A tyrosine in a loop marked one edge of this site on a bacterial HicB family antitoxin, the partner of a toxin in a type II toxin-antitoxin system. Beside it lay strands and a helix bearing both hydrophobic and acidic side chains. All structures and binding effects described here were computed, and none is an experimental result.

Target sequence: MAGYQAEFKPEGDAIVVTFPDVGYGATQGATEAEAMEMAEDFLVMAIGDLIKQGKDMPEATTRRGRKYRWIKLPALASVKVELHRALKDSGVRKAELARRLKISRGNVDRLFDLRHNTRLELLEAAFAVLGRRLLIGVEKAA

Starting minibinder, 64 residues: MKIRKVGEDYLFTVPKEEEYRLPYLIKKLKLEEIPTLIHYKKGIYHMLVPKEYVSDEVIEYAKQ

Here is the predicted structure of the unmutated complex.
């Protein structure tokens, strides 16, 4: 599960949210609950932007303090982050991935769009091309 | 709109009804030429801009 710590800092009538490991950008909310919602949405956008640029995912580090809270990507987005890592590790180009999956280059690009609803079956096929098998775990909610 | 200092940077928050002011900010802050993100959600644009790109002129404009 991909996730990063966010710093929640009250500033006047808002709670400003930044991600130290992402390194740029900010968002905010008027309440802690709203700031959490904004942080989750911001993270999808920011990580999606890094993927679009072909960059490595930032390393998640742990910071101490009550102002730091873990923000997790949605499950589908997390799978796509892992697909991006697998693609970069493999050195396979997107054109080759498109050829082996028998889909358009545009449809390959959607595999790496964190907000696009990609069918699980296609993701499994993409991982298989990259020599990987998708494993799914479920744990009790706290 | 509002401007807040966040560490060494400035956070601009622009409500949707003031979105007509964004072209000025994009030009003056050179947002197309620097690594930055514009986060839009719940009717508000958020832009964190390094202080070296934020002139006193822009700060005064933002307080209007």
């Amino acid at each position: 599960m991909a996730g990063y710590q966010a710093e929640f800092k009250p500033e006047g009538d808002a709670i400003v949210v930044t991600f130290p490991d992402v390194g740029y950008g900010a968002t905010q909310g008027a309440t802690e609950a709203e700031a959490m919602e904004m942080a989750e949405d911001f993270l999808v956008m920011a990580i999606g932007d890094l993927i679009k640029q072909g960059k490595d995912m930032p390393e998640a580090t742990t910071r101490r303090g009550r102002k730091y809270r873990w923000i997790k990507l949605p499950a589908l987005a997390s799978v796509k982050v892992e697909l991006h890592r697998a693609l970069k590790d493999s050195g396979v180009r997107k054109a080759e991935l498109a050829r082996r999956l028998k889909i358009s280059r545009g449809n390959v690009d959607r595999l790496f769009d964190l907000r696009h609803n990609t069918r699980l079956e296609l993701l499994e096929a993409a991982f298989a091309v990259l020599g990987r098998r998708l494993l799914i775990g479920v744990e009790k909610a706290a | 709109m509002k401007i807040r200092k966040v560490g060494e940077d400035y956070l601009f928050t622009v409500p949707k009804e003031e979105e007509y002011r964004l072209p000025y900010l994009i030009k003056k802050l050179k947002l197309e030429e620097i690594p930055t993100l514009i986060h839009y959600k719940k009717g508000i644009y958020h832009m964190l801009v390094p202080k070296e790109y934020v002139s006193d002129e822009v700060i005064e404009y933002a307080k209007q």

At the start, binder H39, on the third strand, hydrogen-bonded to target T27 and D41 and lay against target M38, F42 and M45. Binder L37 touched target Y24, while binder K41 and K42 faced the acidic helix. Each variant was compared with the baseline, the best design up to that point.

V6I was predicted to leave binding about the same. On the binder's first strand, isoleucine kept valine's contact with target V16 and also reached target E11. The extra carbon seemed to fit without adding much, and the mutation was not kept.

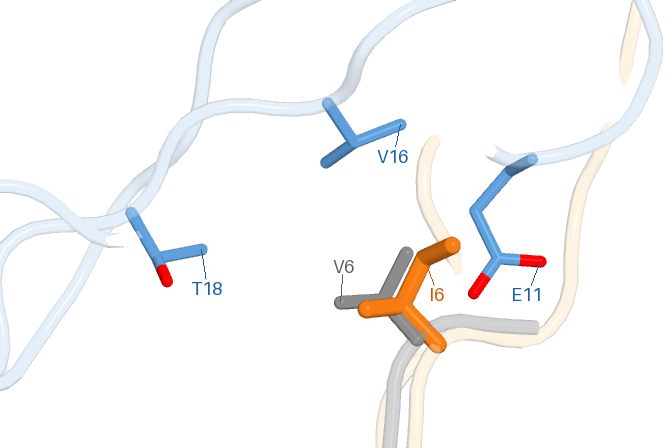
V6I near target E11, V16 and T18, with the old side chain gray, the new one orange and target residues blue. Only one of the repeated predictions is pictured each time, with dashes for its possible hydrogen bonds; the description keeps to bonds found in a majority of the models.

K42I was expected to give a weaker binder. In this binder loop, isoleucine still rested against target E34 and M38 but could not form lysine's salt bridge to target E37. Binder K41 picked up a bridge to that glutamate, apparently without making up the loss.

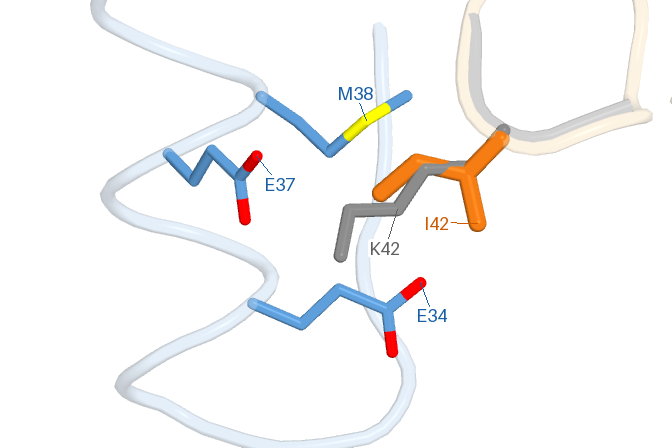
K42I beside target E34, E37 and M38.

H39V was predicted to bind far worse, and the binder could no longer be placed reliably. Valine is short and has no side-chain hydrogen-bonding groups, so it probably could not replace histidine's links to target T27 and D41.

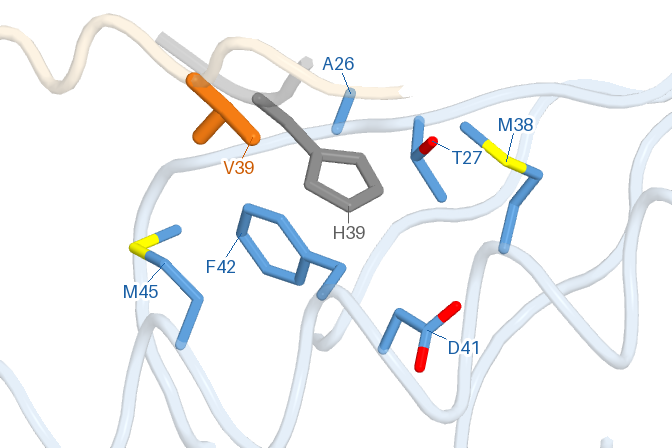
H39V among target T27, M38, D41, F42 and M45.

With H39F, binding was predicted to weaken greatly. The phenyl ring still touched target T27, D41, F42 and M45, but the hydrogen bonds and the contact with target M38 disappeared. Taken with valine, this suggested that the position needed histidine's polar nitrogens as well as its ring.

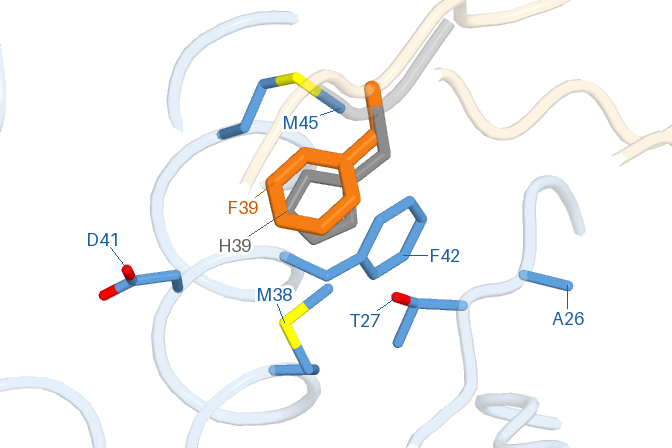
H39F among target T27, M38, D41, F42 and M45.

K2R+K42Y was expected to bind about as well as the baseline. Arginine preserved the first strand's salt bridge to target D13. Tyrosine lay along target E34 and M38 and replaced the bridge to target E37 with a hydrogen bond. A neutral donor may therefore serve there, although the mutations were not separated. Neither was kept.

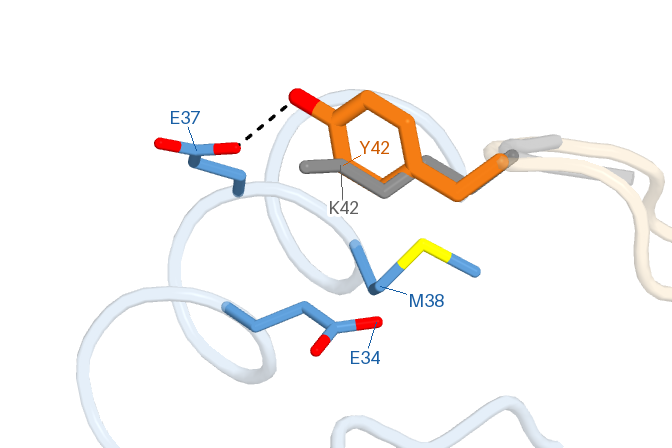
K42Y beside target E34, E37 and M38.

R4N+H39F was expected to be a far weaker binder, with no dependable placement. Asparagine removed the charge that had paired binder R4 with target D13. Because H39F had been so costly alone, the effect of R4N could not be judged.

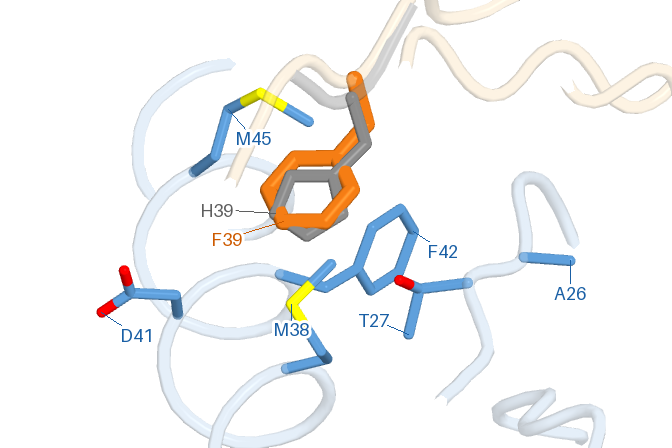
H39F near target T27, D41 and F42.

I34F+I38S was predicted to bind better and became the baseline. Both loop positions were peripheral: binder F34 only grazed target Y24, and S38, like the isoleucine before it, only grazed target M45. Elsewhere, binder D9 gained a hydrogen bond to target Y24, binder R4 reached target A14, and binder L11 reached target Q28, while binder L37 drew away from target A46 and D49. The binder may have settled differently, but neither mutation could be credited alone.

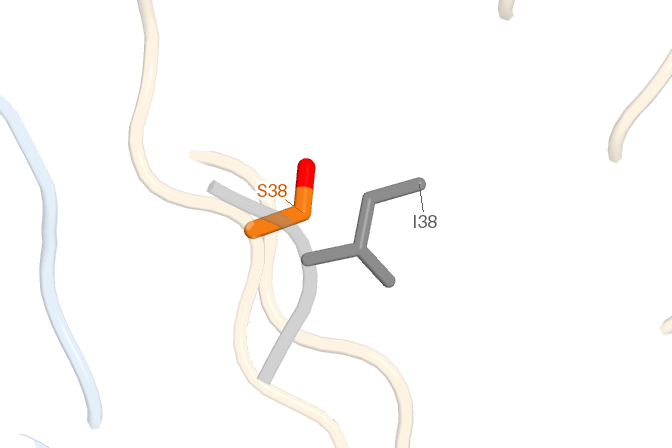
I38S, with no target residue close enough to draw.

L11I+L48Y was predicted to weaken binding sharply. On the binder's second strand, isoleucine kept target A26 and gained T27, but lost leucine's contacts with V16 and Q28. On the fourth strand, tyrosine stayed over target G25 and A26 but lost Y24. Either change of shape could have disturbed the fit.

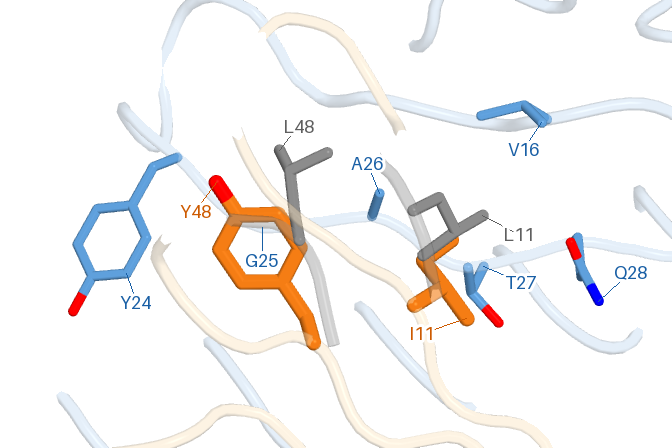
L11I+L48Y with target V16, Y24, G25, A26, T27 and Q28.

For V6F+H39F, the prediction was much worse binding, and the binder's position was uncertain. A bulky ring replaced the valine next to target V16, but the loss of histidine's hydrogen bonds could have explained the result by itself.

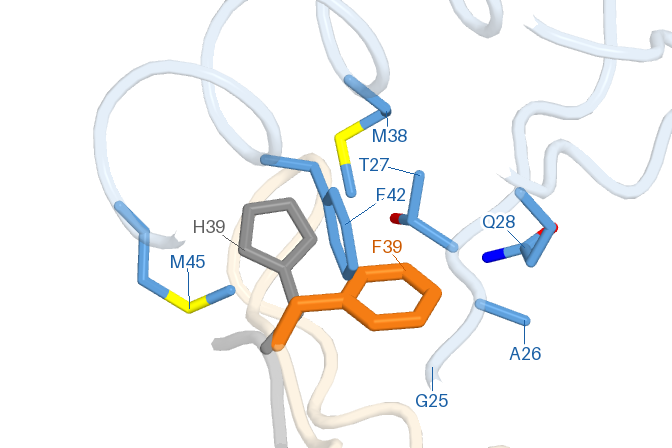
H39F laid onto the earlier design's pose, near target T27, M38, F42 and M45.

L48Y alone was expected to make a much weaker binder. Tyrosine touched target Y24, G25 and A26, as leucine had, yet binder D9 lost its hydrogen bond to target Y24, binder T36 lost contact with that residue, and binder L37 left target G23. The larger ring may have pushed its neighbors off this loop.

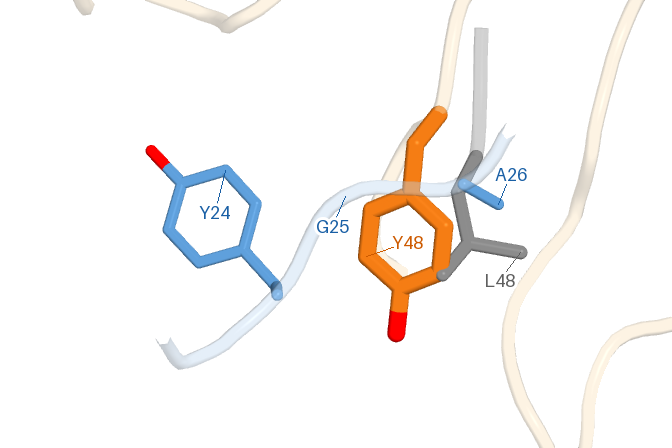
L48Y over target Y24, G25 and A26.

D9L+L37F was predicted to bind far worse and yielded no trustworthy arrangement. Leucine could not supply binder D9's hydrogen bond to target Y24. Phenylalanine added bulk where binder L37 had nestled against target G23, Y24 and F42 and formed a backbone hydrogen bond with Y24. Either could have been responsible.

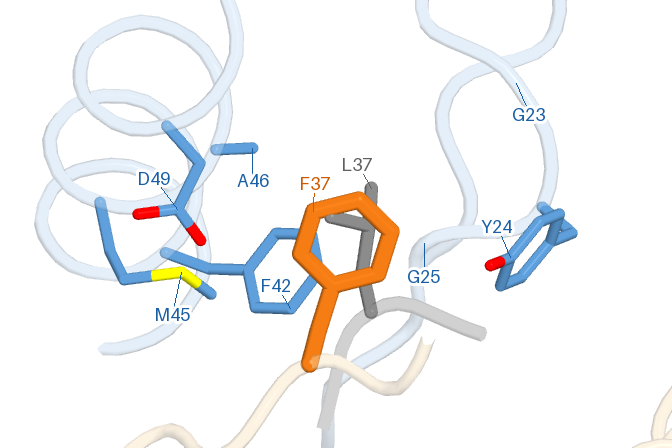
L37F near target G23, Y24, F42 and M45.

K42S was predicted to weaken binding severely, leaving the docking unresolved. In this baseline, lysine bridged to both target E34 and E37 and lay against M38. Serine probably offered too little reach, as well as no charge.

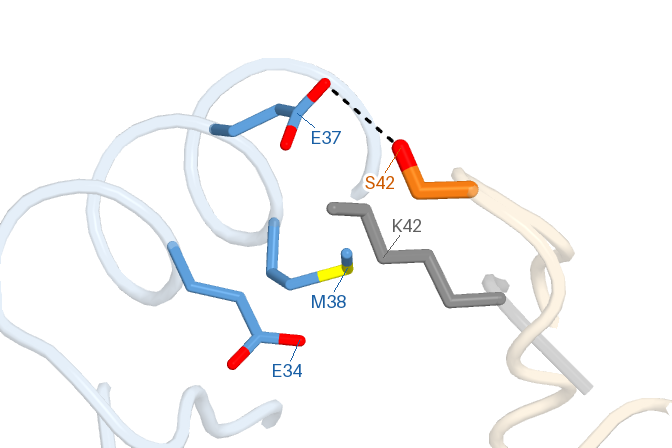
K42S beside target E34, E37 and M38.

P35E was expected to be a stronger binder and joined I34F and I38S in the baseline. Proline and glutamate both merely brushed target Y24, so the contacts did not explain the gain. Removing proline's backbone constraint may have helped the binder loop.

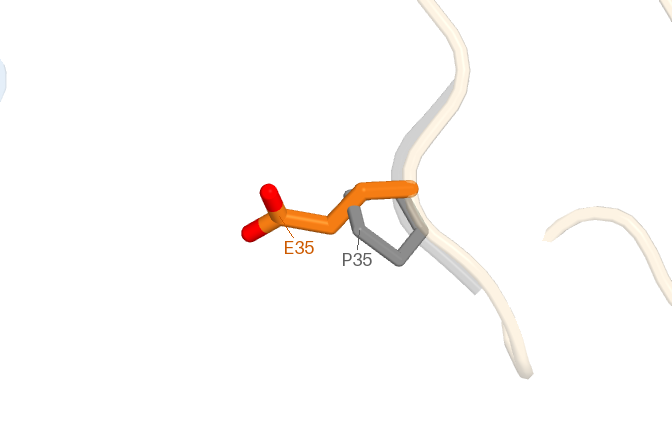
P35E, with no target residue close enough to draw.

T13Q made little difference to predicted binding and was not kept. Glutamine on the binder's second strand met target Q28 as threonine had, suggesting room for a longer polar side chain.

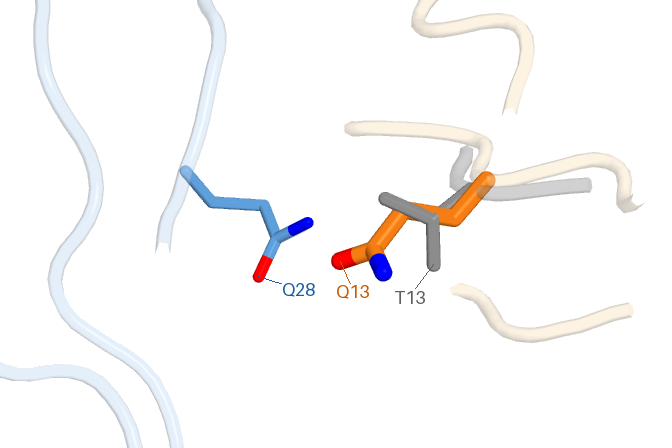
T13Q next to target Q28.

V6Q was predicted to bind much worse. Glutamine still touched target V16, but put a polar amide against a hydrophobic side chain, which may explain why it fared differently from isoleucine. Farther away, binder K42 lost its bridge to target E34.

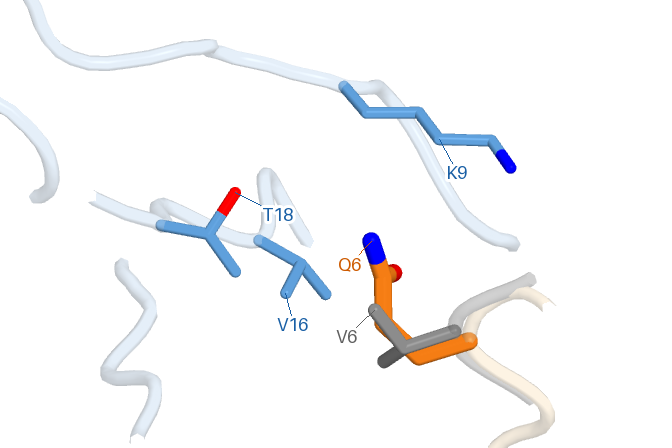
V6Q near target K9, V16 and T18.

K2F+I44K was expected to be a far weaker binder. Phenylalanine gave up the salt bridge to target D13 and found no lasting contact. Position 44, on the binder's fourth strand, stayed at the fringe of target Q28, while binder T13 lost contact with that glutamine and binder H46 lost its hydrogen bond to it. The lost charge pair was a plausible cause, but was not isolated.

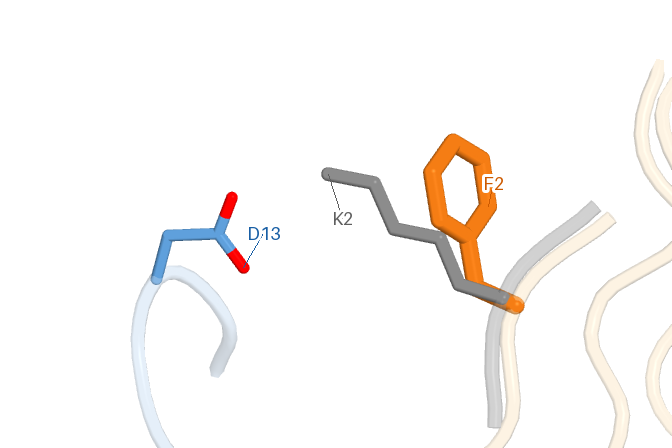
K2F near target D13.

H46I+V49I, both on the fourth strand, was predicted to weaken binding greatly. Binder I46 still lay against target T27 and Q28 but could not hydrogen-bond to Q28, and binder I49 lost valine's faint contact with target Y24. The missing bond may have mattered, though the two effects could not be separated.

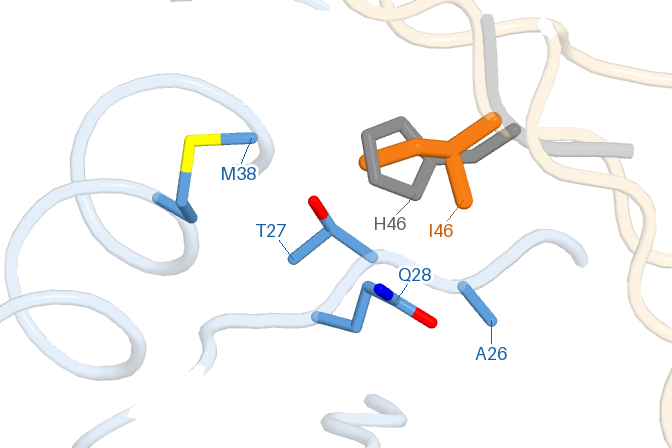
H46I near target A26, T27, Q28 and M38.

With P50V, the design was expected to bind far worse, and no reliable complex emerged. Proline had rested against target Y24, and its rigid ring may have both suited the aromatic surface and held this binder loop in shape.

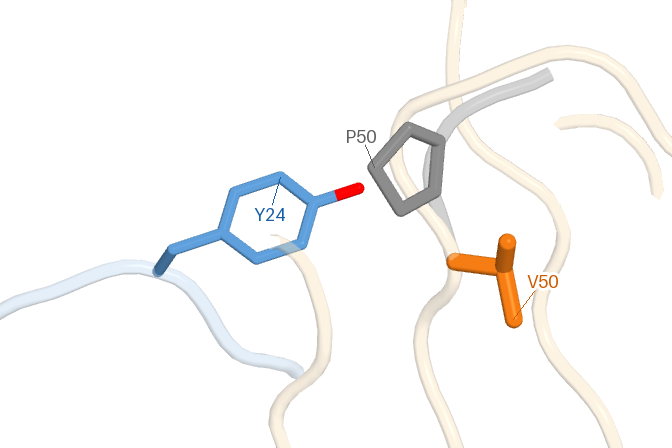
P50V laid onto the earlier design's pose, beside target Y24.

K42D+L48R was predicted to be a much weaker binder. Aspartate replaced the bridges to target E34 and E37 with a negative charge near E37, where repulsion was likely. Arginine hydrogen-bonded to the backbone of target G25 but lost contact with Y24, as did binder D9. Both mutations could have contributed.

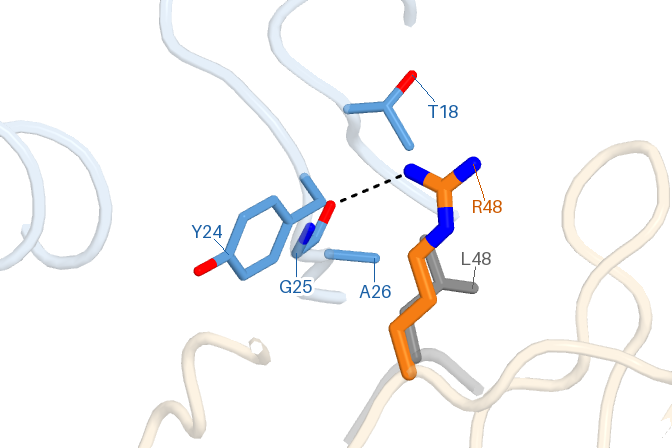
L48R near target T18, Y24, G25 and A26.

The best design overall carried I34F+I38S+P35E. It was predicted to bind far better than the starting design, and its modelled interface was confident.

Final sequence: MKIRKVGEDYLFTVPKEEEYRLPYLIKKLKLEEFETLSHYKKGIYHMLVPKEYVSDEVIEYAKQ

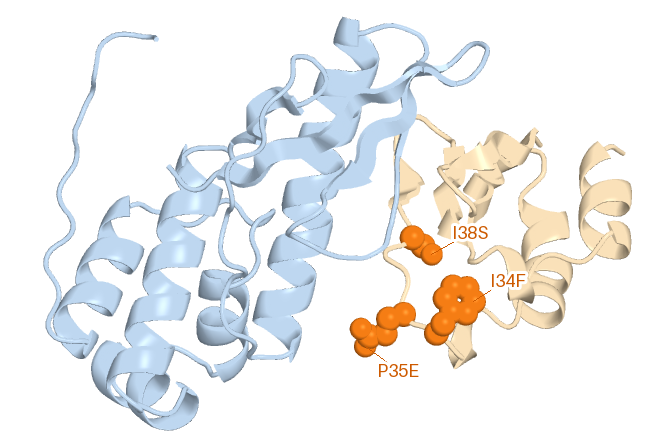
The final complex, with the target pale blue, the binder pale orange and side chains that differ from the start as orange spheres.

The predictions favored histidine at binder position 39, hydrogen-bonding to target T27 and D41 amid hydrophobic neighbors, and disfavored valine or phenylalanine there. Position 42 did best with a long side chain able to bond to target E37, namely lysine or possibly tyrosine, and poorly with serine or isoleucine. Position 6 suited a small hydrophobic residue against target V16 rather than an amide. Around target Y24, the predictions favored leucine over tyrosine at binder position 48 and proline over valine at 50.

Evidence from paired mutations was less certain, but supported keeping a positive charge at binder position 2 for target D13, avoiding an acid at 42, and retaining binder D9, L11, L37 and H46. The predicted gains came from binder loop positions 34, 35 and 38, which hardly met the target, so the favored approach was to preserve the central contacts and vary the loop beside them.